Antibody variants against an archaeal nucleoside 2-deoxyribosyltransferase

The target was a nucleoside 2-deoxyribosyltransferase from Archaea: MKVFLAAPLFSEAERDFNSKVAKRLRDKGFEVWLAQDFPFIHEGTSKEKKKIYEEDISALKACDVVVAVLDGVTVDSGVAFEMGYAIAIGKPVMGLKTDHRAFSKMEDVNLMLEVPLIKLCNTIEEVLTELKSI

The starting antibody Fv, numbered sequentially along each chain, was: VH: QVQLVQSGAEVKKPGASVKVSCKASGYTFKNFASHWVRQAPGQGLEWMGRINPAFDIIKYAPRLQDRVTMTRDTSTSTVYMELSSLRSEDTAVYYCARRDSKSIDYWGQGTTVTVSS VL: DVVMTQSPLSLPVTLGQPASISCKSSQSLLDRFGDNRLNWFQQRPGQSPRRLIYEASKRASGVPDRFSGSGSGTDFTLKISRVEAEDVGVYYCMQNVHEPFTFGQGTRLEIK

Modelled complex:
Amino acid sequence: MKVFLAAPLFSEAERDFNSKVAKRLRDKGFEVWLAQDFPFIHEGTSKEKKKIYEEDISALKACDVVVAVLDGVTVDSGVAFEMGYAIAIGKPVMGLKTDHRAFSKMEDVNLMLEVPLIKLCNTIEEVLTELKSI
Amino acid sequence: QVQLVQSGAEVKKPGASVKVSCKASGYTFKNFASHWVRQAPGQGLEWMGRINPAFDIIKYAPRLQDRVTMTRDTSTSTVYMELSSLRSEDTAVYYCARRDSKSIDYWGQGTTVTVSS
Amino acid sequence: DVVMTQSPLSLPVTLGQPASISCKSSQSLLDRFGDNRLNWFQQRPGQSPRRLIYEASKRASGVPDRFSGSGSGTDFTLKISRVEAEDVGVYYCMQNVHEPFTFGQGTRLEIK
């Protein structure tokens, strides 16, 4: 089963958490795409940006399921785009939220992102369990 | 112990094709990128391309992209490189290599391909 | 393509003496995480290359501490504090931030 791990990756803490999630999934035999495993050229050229985008979209199209890390007060804009793209092309999207902060008083996660999830998980163990039912 | 064992030396004529195999052991093959690098006699190293883990996403060096095909078979832990329309300048030692999250870390023993007219 | 330029191309060294190899890239090798994606490989006579240094300055597992890397951006250096007989071979720098990945021309280290 091929998992696209959609996650914010700009802080050291984010990258460390993402590596932990990927390791747990890989130890159970899942194939995991994680963008931070590949160096990105960031000279700001249109060609470089297009290449990064095309690599991510190719992986997204090739996956069986998206696992989206939803931690933060708001979901990362790249994660939100990848979730929306995946939903539009018919890929199941599973959420992982370990952050106790809410988006608003009424929404733990922005409703446009939460409603289409097949499951909202609070632990890596829940993600592993739900992946077996797909 | 990580090992990459490549197929034996080949002698080809110009215009032919060659397919080199590389069998991996000692690691979870499907989780690591595989690269191909060649070295012409007395020359430096030239990167040919790679297959990334998770969905076999491929990138070829632009100079070779019209002639090279890379595939892998995770069930046999084997990666392949096929080079078509061979020329005398394709005479080289061809290496498969593994990449970890940082860079190329382990290399195969090399496969000598000789293209003679 | 990123051009990688090594100097010197030939480096005769007396046993026990230090050696230093320069590598310059035509473009910055910083990735979006601020890591310099510059690697050093050693190729002993008749053998496959071996990774020595990754991320400009980090020694690979099993590499002796007499090997060190430094530099940032476009200018990088590999140093051997005390050359030993087993260090004979060709040393390559490689960048892995811009595809196609590219190598320097190699520096042949020989014992005088």

All the structures here were predicted by computer, and every outcome was calculated from the modelled interface rather than measured.

The first mutant carried light-chain S28H + H98F, and predicted affinity increased. Position 28, in CDR-L1, made no consistent contact with the target as either serine or histidine. At position 98, in CDR-L3, the histidine had rested against target I41, whereas the phenylalanine only grazed target E48. Light-chain R37 also lost its contact with target P39. These contacts did not explain the gain, and the comparison could not separate the two mutations. Both went forward into the running best.

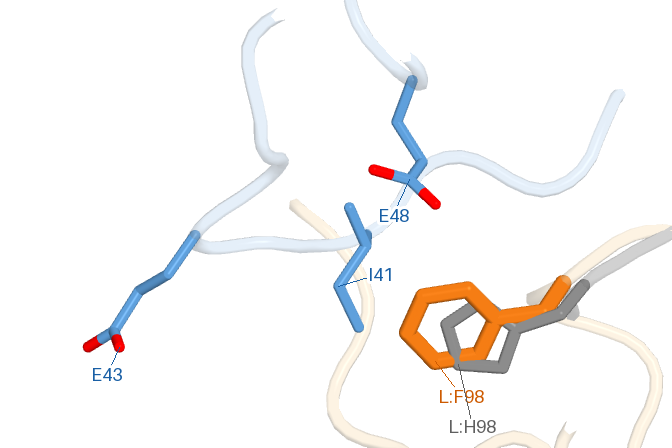
Light-chain H98F near target I41, E43 and E48, with the old side chain in gray, the new one in orange and target residues in blue. Here and below, any dashes link polar atoms that lie close in one sampled model; the text counts only contacts that most of the models share.

Next came heavy-chain R50K + F55L, which was predicted to destabilize the complex severely. Both positions lay in CDR-H2. R50 had formed a salt bridge with target E55, while the F55 ring had nestled among target K2, V32, W33, A59 and C63, where strands met a helix. The mutant could not be placed reliably on the target. Lysine kept the charge and leucine the hydrophobicity, so reach or shape probably mattered at one or both sites.

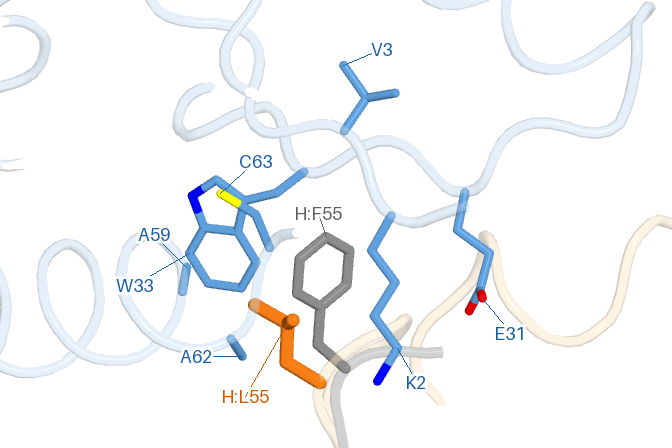
Heavy-chain F55L among target K2, W33, A59, A62 and C63.

With heavy-chain K30T alone, predicted binding was greatly reduced. This CDR-H1 lysine had lain against E31, on a target strand, and formed a salt bridge with it. Threonine, short and uncharged, could not preserve that pairing. The loss may have mattered in this background, but there was no dependable model of the complex to show what the threonine did instead.

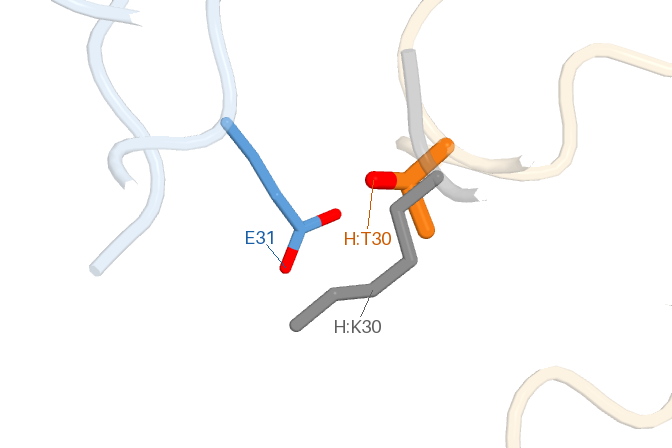
Heavy-chain K30T beside target E31.

Heavy-chain K30I + light-chain H28N was predicted to be highly damaging. Isoleucine offered hydrocarbon for packing against target E31, but neither a charge nor a hydrogen-bonding side chain. Light-chain H28 had shown no persistent contact to lose, although that did not rule out a contribution. The binding arrangement became uncertain, and neither mutation was kept.

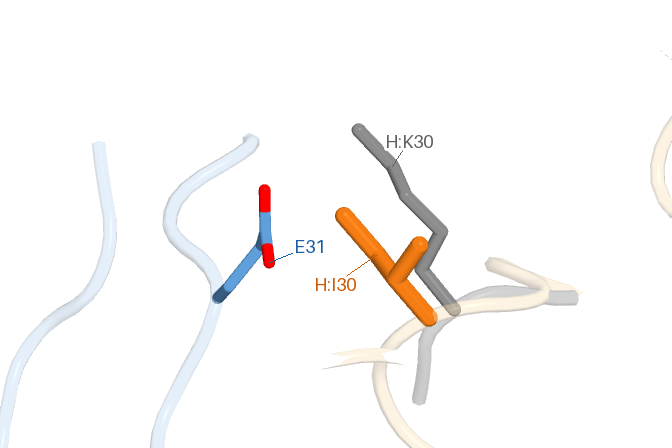
Heavy-chain K30I beside target E31.

For heavy-chain R50Y + light-chain V97S, predicted affinity decreased sharply. Tyrosine removed the positive charge that had paired with target E55. In CDR-L3, serine put a small polar group where valine had met the hydrophobic target loop residues F40 and I41. Either loss could have been costly, and no trustworthy structure emerged to help distinguish them.

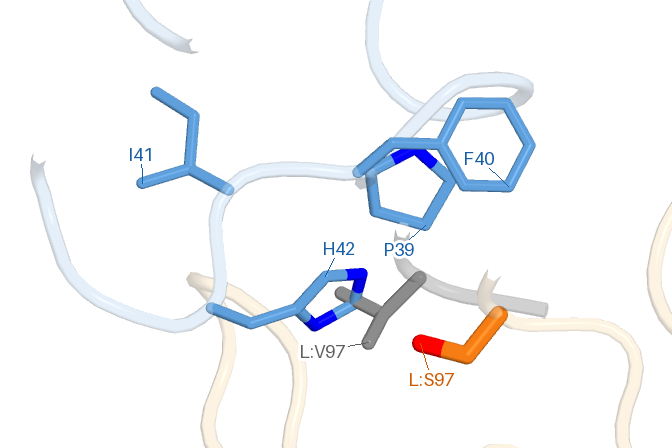
Light-chain V97S alongside target P39, F40, I41 and H42.

The single mutation light-chain F33K was predicted to weaken binding greatly. This CDR-L1 phenylalanine had lain against target L9, R15 and Q36. Lysine replaced its broad, flat surface with a flexible chain and would have brought a positive charge near the target arginine. Lost packing and repulsion were both plausible causes, though the mutant's position on the target was unresolved.

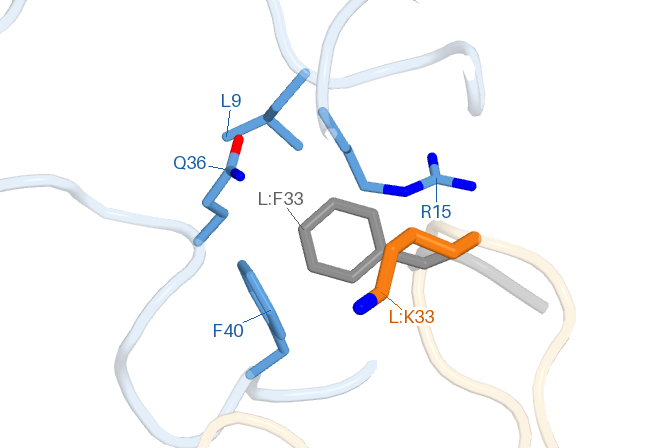
Light-chain F33K with target L9, R15, Q36 and F40.

Light-chain F98H restored the starting residue at that position, and predicted binding was improved. Where phenylalanine had merely brushed target E48, histidine formed a hydrogen bond to it, suggesting that a polar ring suited this acidic helix residue better. Heavy-chain K59 also came into contact with target E55.

This mutant became the running best. It differed from the start only by light-chain S28H, so that mutation was by itself predicted to be advantageous. The phenylalanine that had accompanied it had apparently been a handicap.

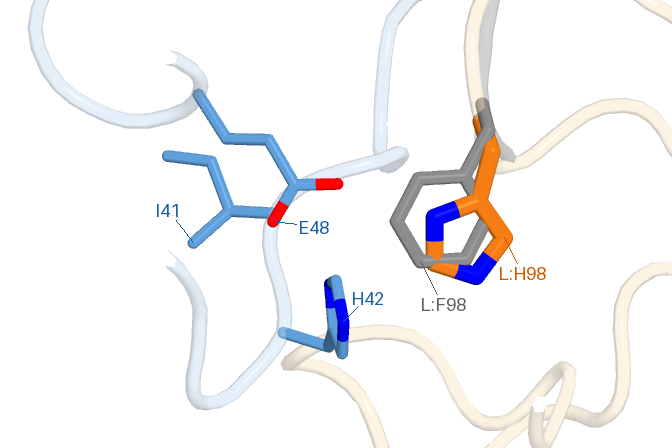
Light-chain F98H near target I41, H42 and E48.

Heavy-chain F55Y + light-chain E99G brought a large decrease in predicted affinity. Tyrosine added a hydroxyl to the ring that had occupied the largely nonpolar patch around target V32, W33, A59 and C63, where a polar group may have been hard to accommodate. Glycine removed the CDR-L3 glutamate that had formed a salt bridge with target K51, and may also have loosened the loop. The complex could not be modelled with confidence, and each mutation's share of the cost remained unknown.

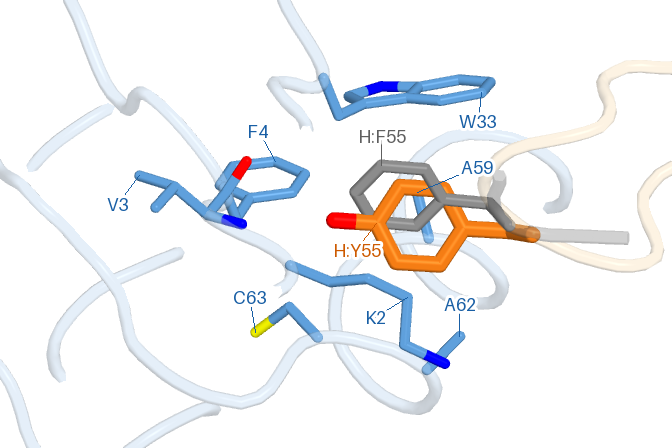
Heavy-chain F55Y, overlaid on the earlier design's pose, with target K2, W33, A59, A62 and C63.

The pair heavy-chain F55L + light-chain R37K was predicted to destabilize the complex substantially. Leucine reached A59 and A62 on the target helix, but gave up the phenylalanine's contacts with target K2, V32, W33 and C63. In CDR-L1, lysine failed to maintain the arginine's packing against target P39.

The surroundings shifted too. Heavy-chain K30 traded its salt bridge with target E31 for a hydrogen bond to the backbone of target G29. Heavy-chain N52 left target W33 and, along with heavy-chain P53, met target F38, while heavy-chain K59 parted from target E55. Leucine seemed too small to span helix and strands, although the light-chain mutation could also have contributed.

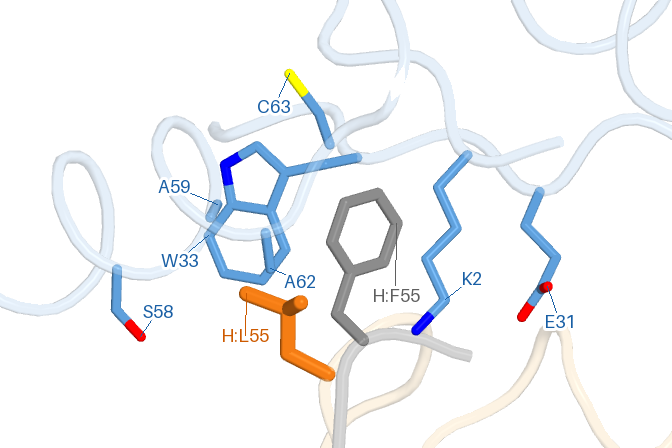
Heavy-chain F55L with target K2, W33, S58, A59, A62 and C63.

Heavy-chain K30T + A33D, both in CDR-H1, was predicted to strengthen binding. Threonine stayed against target E31 and replaced the lysine's salt bridge with a hydrogen bond, a role suited to its hydroxyl. At heavy-chain position 33, alanine had made no regular contact, and aspartate just reached target F38. Heavy-chain F55 also extended its packing to target A62.

Recall that K30T alone had been predicted to be highly damaging. The aspartate may have helped the loop sit where threonine could engage, but light-chain position 98 had also changed since then, so A33D could not take sole credit. The salt bridge was evidently dispensable in this setting, and both mutations joined the running best.

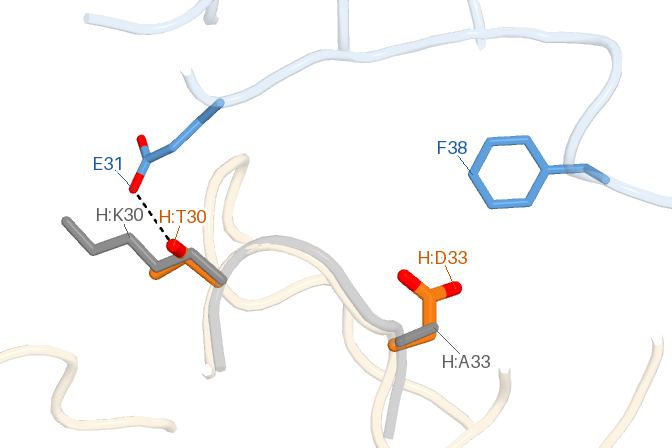
Heavy-chain K30T + A33D with target E31 and F38.

With heavy-chain N52M + light-chain N96W, predicted binding was markedly reduced. The CDR-H2 asparagine had leaned on target W33, whereas methionine made only glancing contact with target V32. In CDR-L3, tryptophan turned a marginal contact with target P39 into fuller packing, and light-chain D31 reached that proline too. However, heavy-chain I57 lost target S58, and light-chain R32 lost its packing against target F40. The larger side chains may have bought local contact at the expense of the wider fit.

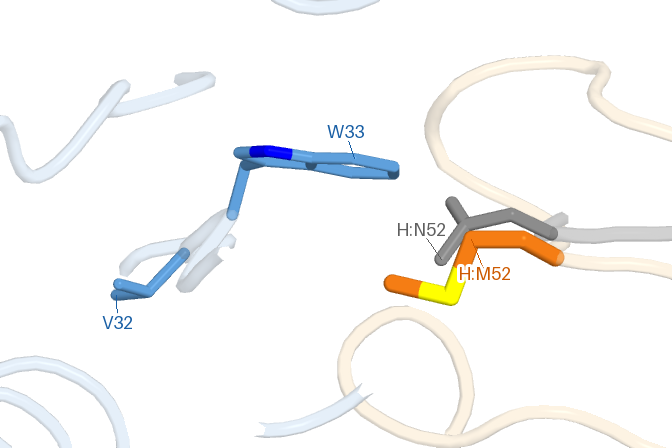
Heavy-chain N52M next to target V32 and W33.

Predicted affinity decreased for heavy-chain N31T + R50K, though less steeply. Threonine rested against target R26 as asparagine had, and lysine preserved the salt bridge to target E55. What disappeared was the hydrogen bond between heavy-chain T30 and target E31. Either a branched neighbour in CDR-H1 or the shorter reach of lysine might have disturbed that geometry, so keeping each mutated position's own contacts was not enough.

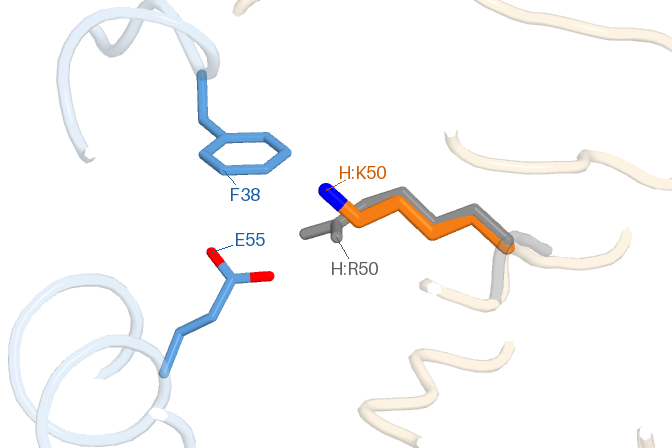
Heavy-chain R50K with target F38 and E55.

Heavy-chain R50G + F55A was predicted to be severely damaging. Glycine left no side chain to pair with target E55, and alanine left only a methyl group in place of the ring that had reached from target W33 across to A59 and A62. No convincing bound arrangement was found, consistent with CDR-H2 having lost both a charged and a hydrophobic anchor.

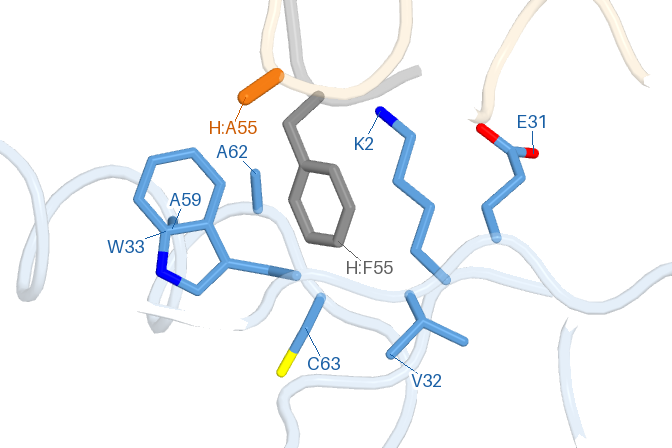
Heavy-chain F55A among target K2, V32, W33, A59, A62 and C63.

Heavy-chain I57N + light-chain R32Q was predicted to weaken binding considerably. The CDR-H2 isoleucine had covered target W33, E55, S58 and A59, and the polar asparagine retained only W33. Nearby, heavy-chain R50 lost its salt bridge and heavy-chain N52 lost its contact with target W33.

In CDR-L1, glutamine kept the arginine's packing and main-chain hydrogen bond with target F40, while adding a hydrogen bond to the F40 backbone and contact with target P39. Light-chain D31 also met P39. The losses thus clustered around the heavy-chain mutation, making it the likelier cause, although it was not tested alone.

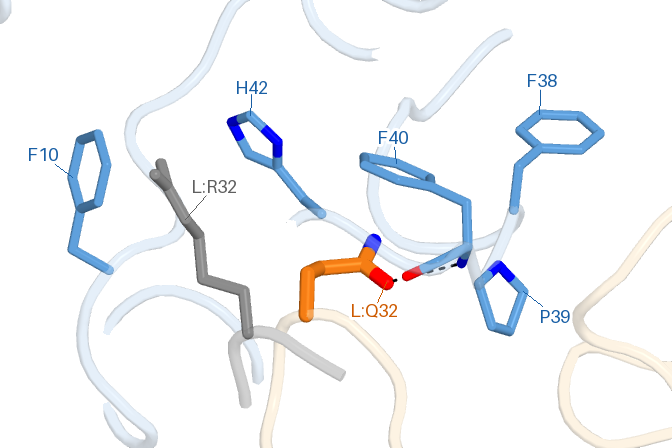
Light-chain R32Q near target F10, F38, P39, F40 and H42.

For heavy-chain I57Y + R99S, predicted binding was strongly reduced. Tyrosine still lay against target W33 and E55, and even hydrogen-bonded to E55, but it lost the isoleucine's contacts with target S58 and A59. In CDR-H3, serine gave up the arginine's hydrogen bond to the backbone of target D37, although heavy-chain S101 now touched that residue.

Meanwhile, target E55 lost its salt bridge with heavy-chain R50 and ended up near light-chain E99, another negative charge. Heavy-chain N52 and F55 also lost target W33 and A62, respectively. The new hydrogen bond seemed poor compensation for this disruption.

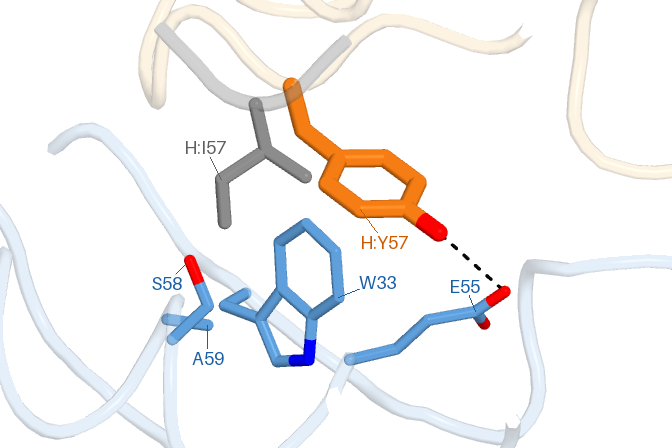
Heavy-chain I57Y with target W33, E55, S58 and A59.

Heavy-chain F55M + light-chain L29I was predicted to destabilize the complex greatly. Methionine was hydrophobic, but lacked the rigid ring that had fitted between the target's strands and helix. The CDR-L1 leucine had made no sustained target contact, so any effect there may have come through loop shape. Without a reliable placement of the mutant, neither explanation could be checked.

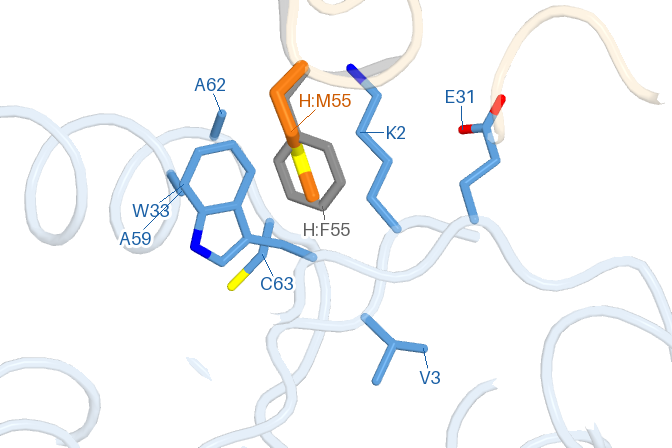
Heavy-chain F55M among target K2, V3, W33, A59, A62 and C63.

With heavy-chain F55L + light-chain N96L, predicted affinity decreased by a wide margin. The light-chain asparagine had only skimmed target P39, whereas the heavy-chain phenylalanine had been surrounded by target K2, V32, W33, A59, A62 and C63. The prediction settled on no clear binding mode. Loss of the ring was the more obvious suspect, though a poor fit of leucine in CDR-L3 remained possible.

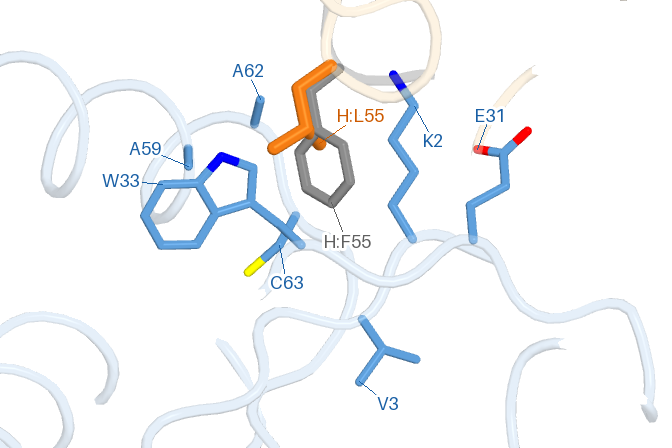
Heavy-chain F55L near target K2, E31, W33, A59, A62 and C63.

The best design overall therefore carried heavy-chain K30T + A33D and light-chain S28H. Its predicted binding was greatly improved over the start, and its interface was modelled with confidence.

Its sequence was: VH: QVQLVQSGAEVKKPGASVKVSCKASGYTFTNFDSHWVRQAPGQGLEWMGRINPAFDIIKYAPRLQDRVTMTRDTSTSTVYMELSSLRSEDTAVYYCARRDSKSIDYWGQGTTVTVSS VL: DVVMTQSPLSLPVTLGQPASISCKSSQHLLDRFGDNRLNWFQQRPGQSPRRLIYEASKRASGVPDRFSGSGSGTDFTLKISRVEAEDVGVYYCMQNVHEPFTFGQGTRLEIK

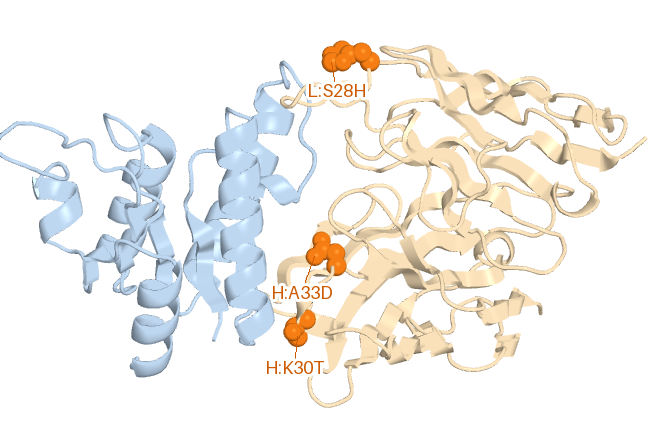
The whole final complex, with the target in pale blue, the binder in pale orange and the side chains that differ from the start as orange spheres.

So what did this target want from a binder? The predictions favored a hydrophobic centre in heavy-chain CDR-H2, with phenylalanine at 55 spanning the target's strands and helix, and isoleucine at 57 against target W33, S58 and A59. Around it, they favored heavy-chain R50 paired with target E55, a compact heavy-chain N52 beside target W33, and heavy-chain R99 reaching the backbone of target D37. Heavy-chain position 30 did best as a polar partner for target E31, with threonine favored in the design that also carried heavy-chain D33 and light-chain H98.

On the light chain, the predictions favored an aromatic F33 against target L9, R15 and Q36, a nonpolar V97 against target F40 and I41, and a histidine at 98 hydrogen-bonding to target E48. In the final model, light-chain H28 also rested on target I41, while light-chain L30 and R32 formed main-chain hydrogen bonds with target H42 and F40, respectively.

The predictions disfavored lysine at light-chain 33, the bulkier pair at heavy-chain 52 and light-chain 96, and every mutant that replaced heavy-chain R50, F55 or I57, even conservatively. Most of those mutations came in pairs, so their individual costs remained inferences. Still, the predictions consistently favored preserving the CDR-H2 packing and its salt bridge over adding contacts at their expense.